# Designing a nanobody against a CdiI immunity protein domain

Covering a nonpolar side chain releases water and generally favors association, whereas covering a carboxylate is costly unless something replaces its hydrogen bonds. The site studied here, on a CdiI immunity protein domain-containing protein from Burkholderiaceae, posed both problems at once: its helices and loops mixed aromatic rings and leucines with aspartates and glutamates. All structures and effects on binding were computed, not measured.

Target sequence: MHPNESALNSPSEKEAGLNSDNLPWIHSFETYVDFISYVLLSAPDDFPYEDFLRDDQQMNLDKAFDELRNGLVFVETRVKGAEILSRLKSLLDDSFLAYQEGNESTAAHLLQDFEAAVLRASR

Starting nanobody: QVQLQESGGGLVQAGGSLRLSCAVSGSPLILFTMDWYRQAPGKQRELVASLPPFGFTNYADSVKGRFTITRDNAKNTVYLQMNSLKPEDTAVYYCHALRPRTRRQPESADYWGQGTQVTVSS

Backbone model:
Amino acid sequence: MHPNESALNSPSEKEAGLNSDNLPWIHSFETYVDFISYVLLSAPDDFPYEDFLRDDQQMNLDKAFDELRNGLVFVETRVKGAEILSRLKSLLDDSFLAYQEGNESTAAHLLQDFEAAVLRASR
Amino acid sequence: QVQLQESGGGLVQAGGSLRLSCAVSGSPLILFTMDWYRQAPGKQRELVASLPPFGFTNYADSVKGRFTITRDNAKNTVYLQMNSLKPEDTAVYYCHALRPRTRRQPESADYWGQGTQVTVSS
Repeated sequence: MHPNESALNSPSEKEAGLNSDNLPWIHSFETYVDFISYVLLSAPDDFPYEDFLRDDQQMNLDKAFDELRNGLVFVETRVKGAEILSRLKSLLDDSFLAYQEGNESTAAHLLQDFEAAVLRASR
Repeated sequence: QVQLQESGGGLVQAGGSLRLSCAVSGSPLILFTMDWYRQAPGKQRELVASLPPFGFTNYADSVKGRFTITRDNAKNTVYLQMNSLKPEDTAVYYCHALRPRTRRQPESADYWGQGTQVTVSS
């Protein structure tokens, strides 16, 4: 097994530290889009356990959807109009509710619709 | 089955550039920490660059400022852009993926490519 914590000397050890408190999930539009895919593959209850995070920092369904909602700031600058943002928020809320109700196929389709809408709006 | 296939190696003169690719099949790239390692003849394999799913990249001191690791999740491919190449960069370069534990797969796993030769001549 090759641990991720080798004797690697990073270009900016102070800035690139592997402290779990300093590793944001979403920090750009590109990582937001990647995170949507991550959630599609992991929800509702199969999120990867990340060794660089404490147990109380591990991703779960609730946190994932909080991150998706909060990350809309990275989408806002690319969308034209409050109606599109309102639709995006509704898709997330509906998908979350469907996951909580055990309707995983419906929830995933709604999240896929969300992904498509985000990508379309960014053109 | 997860498989990693490197490409883009070859012979290049010092000061030149190469871009290595690592195509991942069998699983989405976004689930892995992706690394590049290299091994020169008679030396131990060393970590060159590391790209976790979310977070900052890390580089070996010997390549800082010259090499850049990136990923394209849509193509399920990770890249190593190597600029300002030096003869000491000559090595076999290996792609490596670490899949973390999940509830359904409670043991982590790591996967290695076959390697691609990079030779930098003076």

Numbering runs sequentially along each chain, not by an antibody scheme, and every substitution is in the binder. The starting nanobody served as the first working design. Its CDR1 and CDR2 loops lay against a helical patch around target Tyr38, while CDR3 followed the target loop from Asp45 to Asp51.

## 1. Tyr59Ile and Arg101Val

The binder was changed by Tyr59Ile and Arg101Val, and predicted binding was impaired. In CDR3, Val101 kept the backbone hydrogen bond to target Tyr49 but lost arginine's packing on that residue and its salt bridge to Asp51. Position 59, in CDR2, had no lasting contact either way. The pair was discarded.

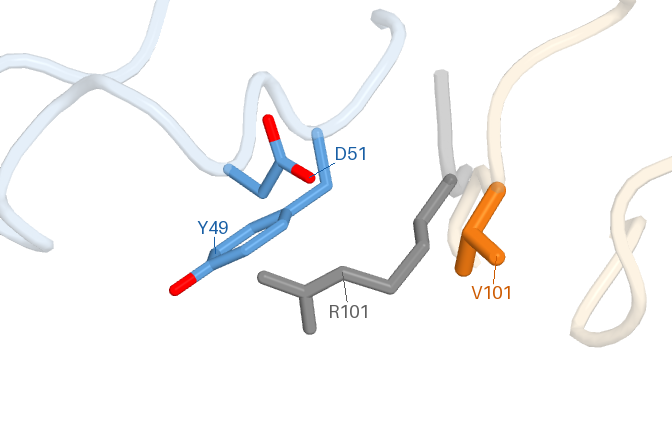
Arg101Val beside target Tyr49 and Asp51, with the old side chain gray, the new one orange and target residues blue. Here and below, any dashes link polar atoms that lie close in one sampled model; the description keeps to bonds found in a majority of the models.

## 2. Thr102Ser and Arg103Leu

With Thr102Ser and Arg103Leu in CDR3, modelled binding worsened, and neither was kept. Ser102 still hydrogen-bonded to target Asp46 but, lacking threonine's methyl, no longer packed on Pro48. Leu103 gave up a salt bridge to target Asp45 and a backbone hydrogen bond to Asp46. Leucine offers a carboxylate no partner, a plausible cost.

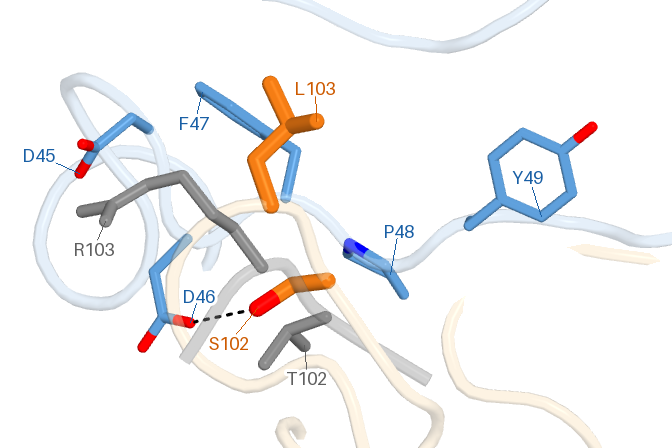
Thr102Ser and Arg103Leu along the target loop from Asp45 to Tyr49.

## 3. Asn58Lys and Arg104Tyr

When Asn58Lys and Arg104Tyr were applied, predicted binding stayed about flat, so the working design stood. Tyr104 replaced a salt bridge to target Asp45 with a hydrogen bond and packing, while retaining the contacts with Asp46. Charge therefore seemed dispensable at this CDR3 position. Residue 58 stayed clear of steady contact.

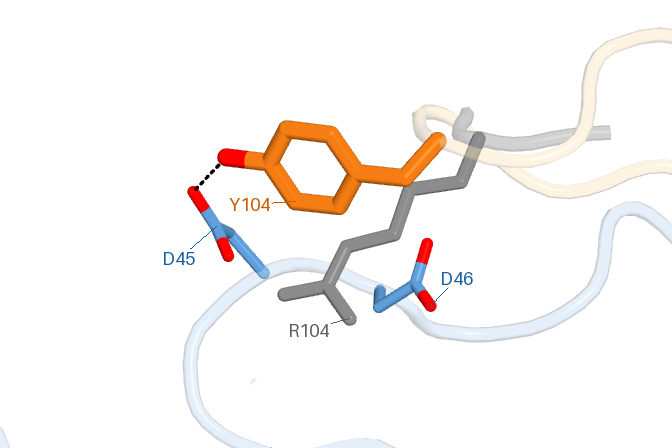
Arg104Tyr beside target Asp45 and Asp46.

## 4. Ile30Phe and Phe56Trp

Ile30Phe with Phe56Trp seemed to hurt binding in the model, and the pair was dropped. In CDR1, Phe30 kept target Tyr38 but exchanged Asp34 for Ser37 and Leu41, while binder Pro28 lost Leu41. In CDR2, Trp56 packed on target Asp21 and Asn22, where phenylalanine had only grazed the surface. The added bulk may have displaced the binder from a better fit.

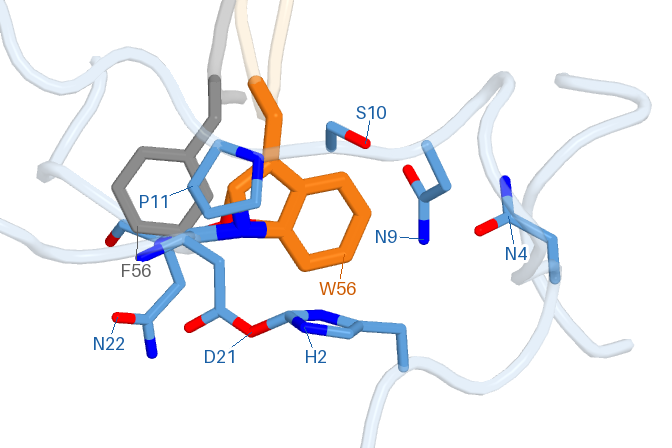
Phe56Trp near target Asp21 and Asn22, with the old binder overlaid on the new pose.

## 5. Asn58Lys and Pro100Val

Introducing Asn58Lys and Pro100Val gave a decline in predicted binding, and both were left behind. Val100 packed on target Pro48 as proline had, but binder Thr102 lost Pro48 and binder Phe54 lost target Phe35. Lys58 merely brushed target Pro11. Proline's ring may have helped position CDR3, although its role was not isolated.

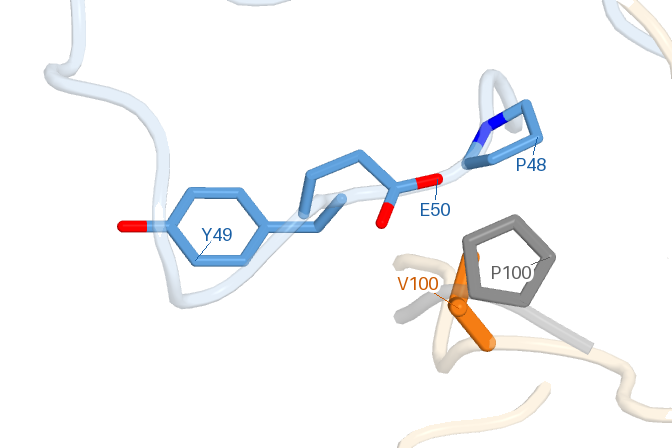
Pro100Val beside target Pro48, Tyr49 and Glu50.

## 6. Leu98Gly and Ser108Ala

Per the model, Leu98Gly with Ser108Ala lowered affinity, so neither was adopted. These CDR3 positions had no steady target contact before or after. The binder shifted, its Arg71 gaining a salt bridge to target Asp34 and its Asn73 losing packing there. The contacts did not explain the decline.

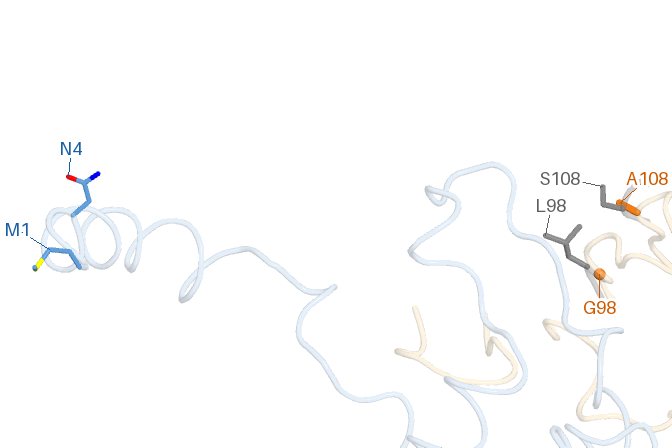
Leu98Gly and Ser108Ala, shown with target Met1 and Asn4.

## 7. Asp35Ser and Ser108Arg

After Asp35Ser and Ser108Arg, the computed result was weaker binding, and the pair was set aside. Arg108 formed a new salt bridge to target Asp51, while position 35 in CDR1 remained out of contact. The gain did not account for the result, but exposed ion pairs often contribute little because water already solvates both charges.

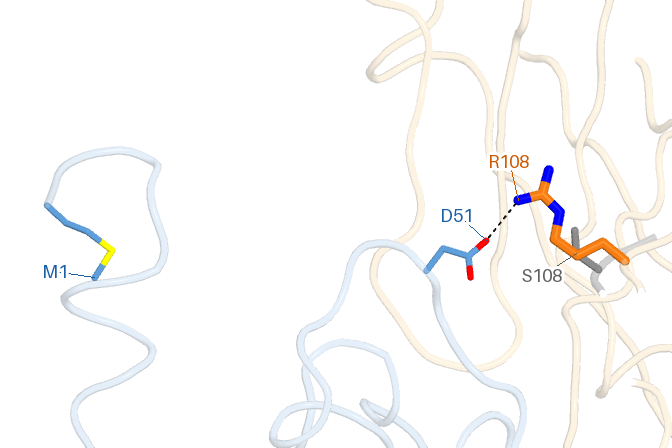
Ser108Arg with target Asp51 and Met1.

## 8. Phe56Ile and Arg101Phe

Phe56Ile and Arg101Phe were examined together: predicted binding worsened, and the working design was unchanged. Phe101 preserved the packing and backbone hydrogen bond with target Tyr49 but could not pair with Asp51. Ile56 lost phenylalanine's faint contacts with target Glu15, Asn22 and Leu23. Either loss could have mattered.

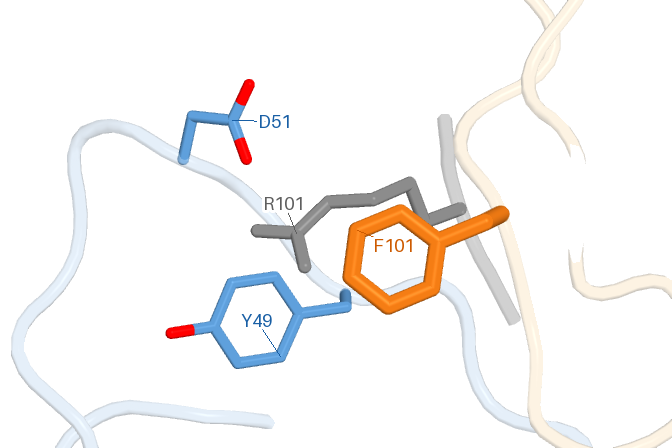
Arg101Phe beside target Tyr49 and Asp51.

## 9. Ser50Arg and Gly55Gln

With Ser50Arg and Gly55Gln applied to CDR2, predicted binding went up, and this became the working design. Gly55 had only skimmed target Leu23 and Pro24, whereas glutamine was long enough to pack on target Phe52. Binder Leu31 also gained target Tyr38, and binder Pro100 gained Glu50. Position 50 made no steady contact before or after, though an added positive charge could suit this acidic target.

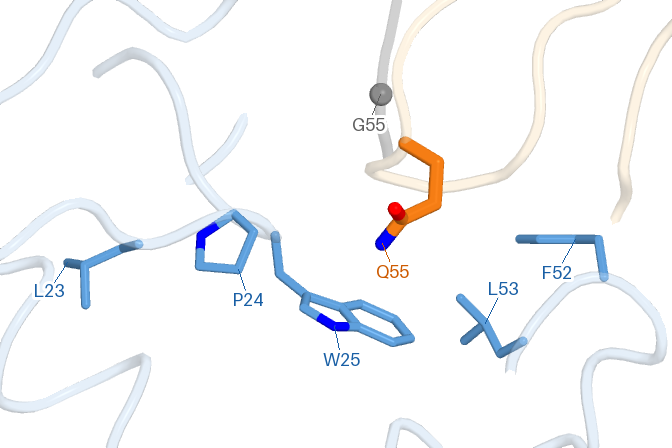
Gly55Gln among target Leu23, Pro24, Trp25, Phe52 and Leu53.

## 10. Phe54Gly and Arg101Pro

Phe54Gly with Arg101Pro appeared to harm modelled binding and was not retained. Phe54, in CDR2, had packed on target Trp25, Asp34, Phe35 and Tyr38; glycine left only a glancing contact with Trp25, and binder Gln55 lost target Phe52. Pro101 kept the backbone hydrogen bond to target Tyr49 without the packing. Vacating the aromatic cluster was the likelier cost.

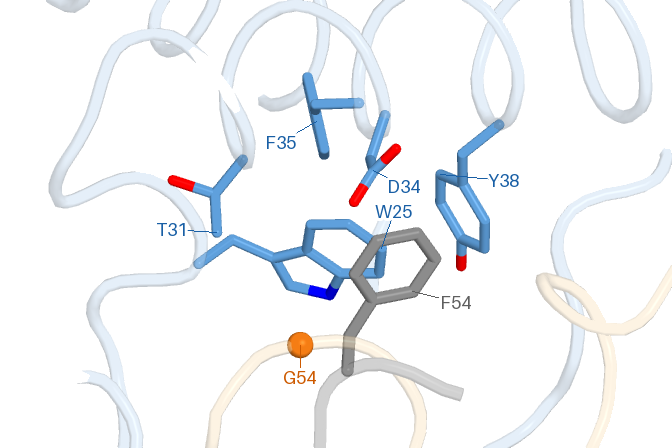
Phe54Gly facing target Trp25, Asp34, Phe35 and Tyr38.

## 11. Leu31Arg and Arg101Pro

Introducing Leu31Arg and Arg101Pro improved predicted binding, and both entered the working design. In CDR1, Arg31 kept leucine's packing on target Leu41 but not Tyr38. Pro101 again retained only the backbone bond to target Tyr49; the arginine it replaced had by now lost its Asp51 salt bridge. These contacts did not explain the gain, though loop stiffening or a better-placed charge might.

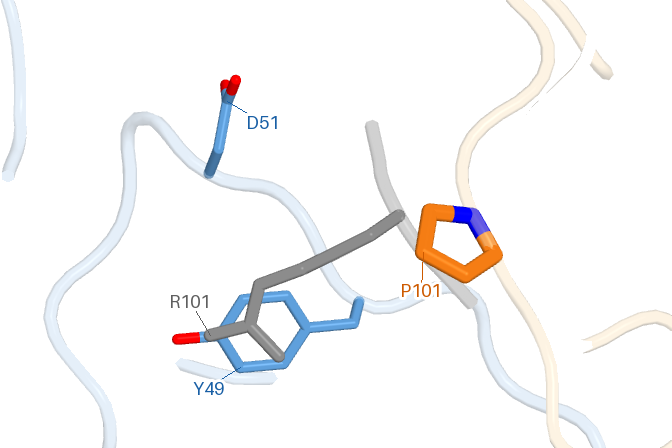
Arg101Pro beside target Tyr49 and Asp51.

## 12. Gln55Ile and Pro101Gln

According to the model, Gln55Ile with Pro101Gln hardly altered affinity, and neither was carried forward. Ile55 added packing on target Leu23, Pro24 and Trp25 to the Phe52 contact, and Gln101 restored packing on target Tyr49. Binder Phe56 gained contacts too, while Pro100 lost target Glu50. More nonpolar contact brought no net benefit.

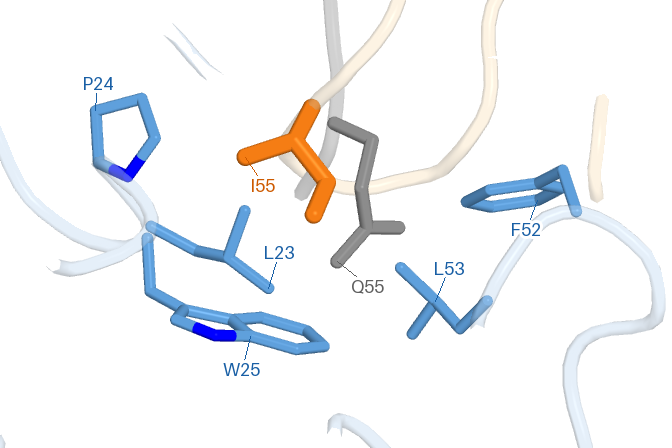
Gln55Ile among target Leu23, Pro24, Trp25 and Phe52, with the old binder overlaid on the new pose.

## 13. Phe54Pro and Phe56Tyr

The binder received Phe54Pro and Phe56Tyr; impaired binding was predicted, and the pair was discarded. Of the former partners of Phe54, proline kept only target Trp25, and binder Gln55 lost target Phe52. Tyr56 reached target Glu15, and binder Arg31 found new hydrogen bonds. These gains apparently could not replace a phenyl ring set among aromatic neighbors.

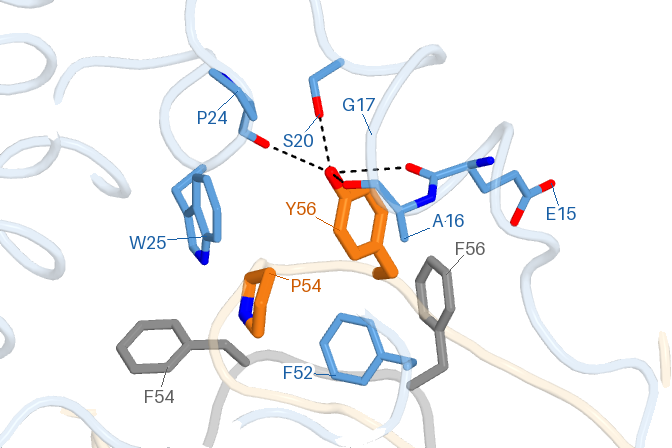
Phe54Pro and Phe56Tyr with target Glu15, Pro24, Trp25 and Phe52.

## 14. Phe54Tyr and Arg103Gly

Under Phe54Tyr and Arg103Gly, computed binding worsened, so neither stayed. Tyr54 kept target Trp25 and Tyr38 but traded Asp34 and Phe35 for Glu50 and Leu53, perhaps to accommodate its hydroxyl. Gly103 lost the salt bridge and packing with target Asp45 and the backbone bond to Asp46. With both sites disturbed, the cost could not be apportioned.

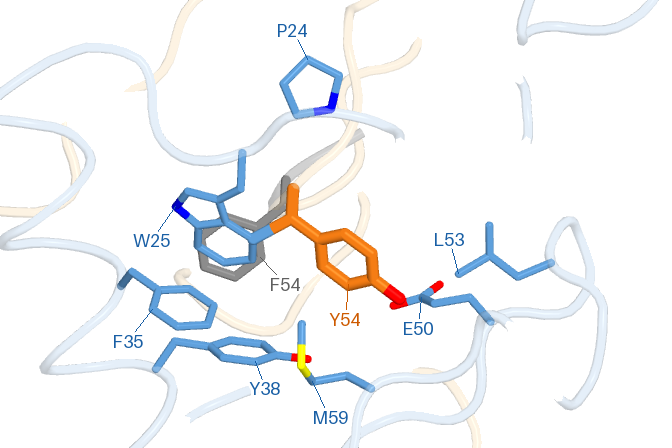
Phe54Tyr among target Trp25, Phe35, Tyr38, Glu50 and Leu53.

## 15. Gln55Leu and Pro100Tyr

Applying Gln55Leu and Pro100Tyr left predicted binding roughly level, and the working design was kept. Leu55 exchanged target Phe52 for Leu23, Pro24, Trp25 and Leu53. Tyr100 left target Pro48, kept Glu50, and reached Asp51 and Phe52, hydrogen-bonding to the aspartate. The new contacts seemed to substitute for the old, so proline was not indispensable at 100.

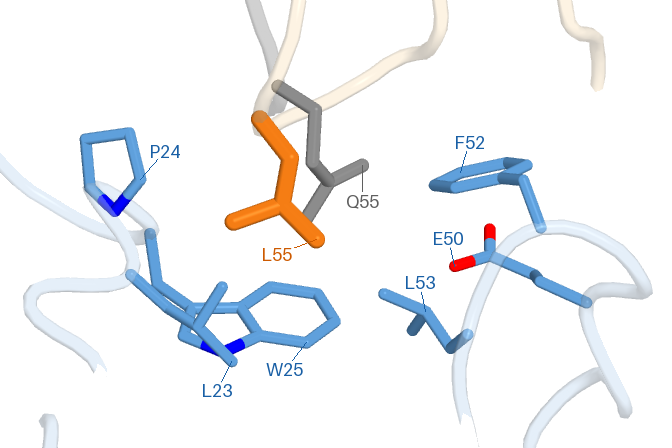
Gln55Leu among target Leu23, Pro24, Trp25, Phe52 and Leu53.

## 16. Gln55Gly and Arg104Gly

Gln55Gly with Arg104Gly hurt modelled binding severely and was abandoned. Gly55 lost target Phe52, and Gly104 kept its backbone hydrogen bond to target Asp46 but no longer packed there. The binder shifted and picked up CDR1 contacts. The glycines removed packing and probably loosened CDR2 and CDR3 together, which would make ordering them on binding more costly.

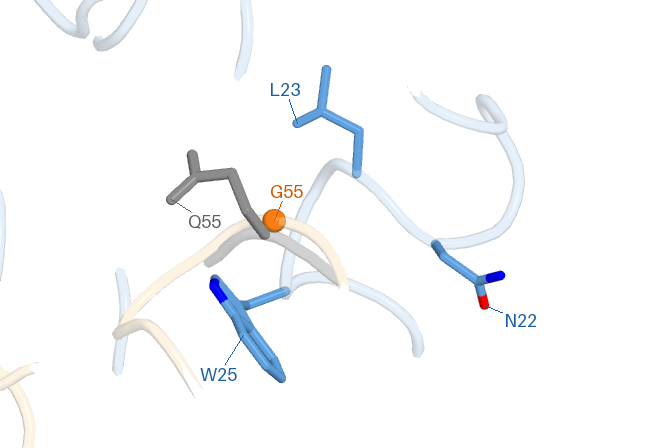
Gln55Gly near target Asn22, Leu23 and Trp25, with the old binder overlaid on the new pose.

## 17. Thr33Leu and Thr102Ser

Introducing Thr33Leu and Thr102Ser produced no clear shift in predicted binding, and neither was adopted. In CDR1, Leu33 packed on target Phe52, which threonine had only grazed. Ser102 again kept target Asp46 and lost Pro48, while binder Arg31 gained a salt bridge to Asp46. Gains may have offset the missing methyl, or it may have mattered little.

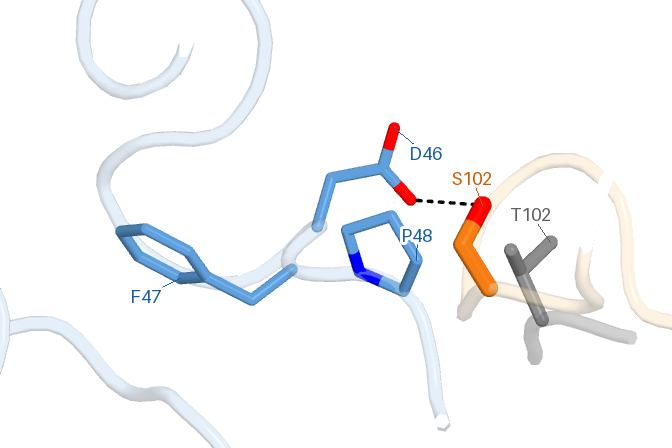
Thr102Ser beside target Asp46, Phe47 and Pro48, with the old binder overlaid on the new pose.

## 18. Pro52Lys and Arg104Met

Per the model, Pro52Lys with Arg104Met boosted affinity, and both were kept. In CDR2, Lys52 packed on target Phe52 as proline had. Met104 preserved the packing and backbone bond with target Asp46, again suggesting that charge was optional there. In the shifted pose, binder Arg31 packed on target Tyr38 and hydrogen-bonded to Ser42 and the Leu41 backbone, while binder Asn73 lost its hydrogen bond to Asp34 and Pro100 lost Glu50. This reseating may explain the gain.

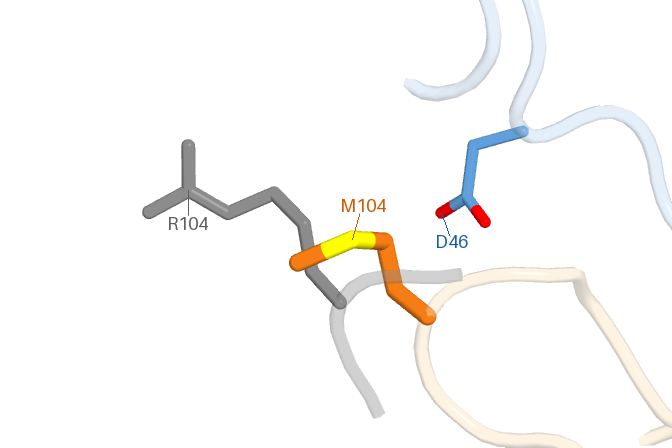
Arg104Met beside target Asp46.

## The best design

Design 18 was the best overall, with a confidently modelled interface and far stronger predicted binding than the start. It carried Leu31Arg, Ser50Arg, Pro52Lys, Gly55Gln, Arg101Pro and Arg104Met.

Final sequence: QVQLQESGGGLVQAGGSLRLSCAVSGSPLIRFTMDWYRQAPGKQRELVARLKPFQFTNYADSVKGRFTITRDNAKNTVYLQMNSLKPEDTAVYYCHALRPPTRMQPESADYWGQGTQVTVSS

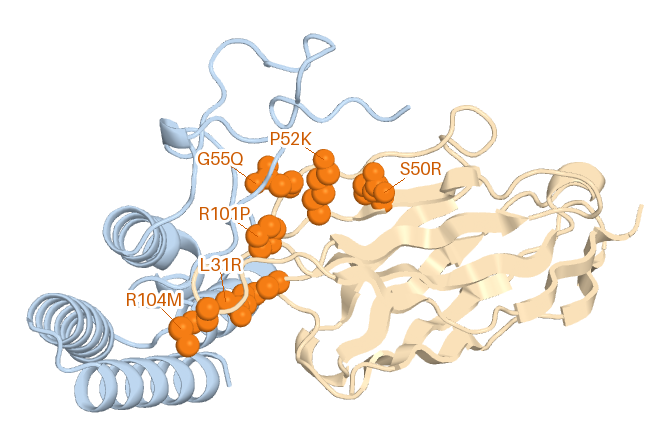
The final complex, with the target pale blue, the binder pale orange and side chains differing from the start as orange spheres.

## What the target wants

Because substitutions came in pairs, individual preferences remained inferences. On the helical side, the predictions favored phenylalanine at binder position 54, against target Trp25, Asp34, Phe35 and Tyr38, with binder Pro28 and Ile30 packing nearby. Arginine suited position 31: its hydrocarbon stem could lie on target Tyr38, Leu41 and Pro48 while its polar end engaged Ser42 and Asp46. Framework Arg71 paired with target Asp34. Position 55 accepted glutamine, isoleucine or leucine near target Phe52, which binder Lys52 also contacted.

Along the acidic loop, the predictions favored a backbone hydrogen bond from binder position 101 to target Tyr49, a hydroxyl at 102 for Asp46, arginine at 103 for Asp45, and a substantial, not necessarily charged, side chain at 104 to cover Asp46.

They disfavored every design that replaced Phe54 or Arg103, and every design that introduced glycine, most strongly at 55 and 104 together. Extra bulk or a peripheral salt bridge was no assurance of better predicted binding.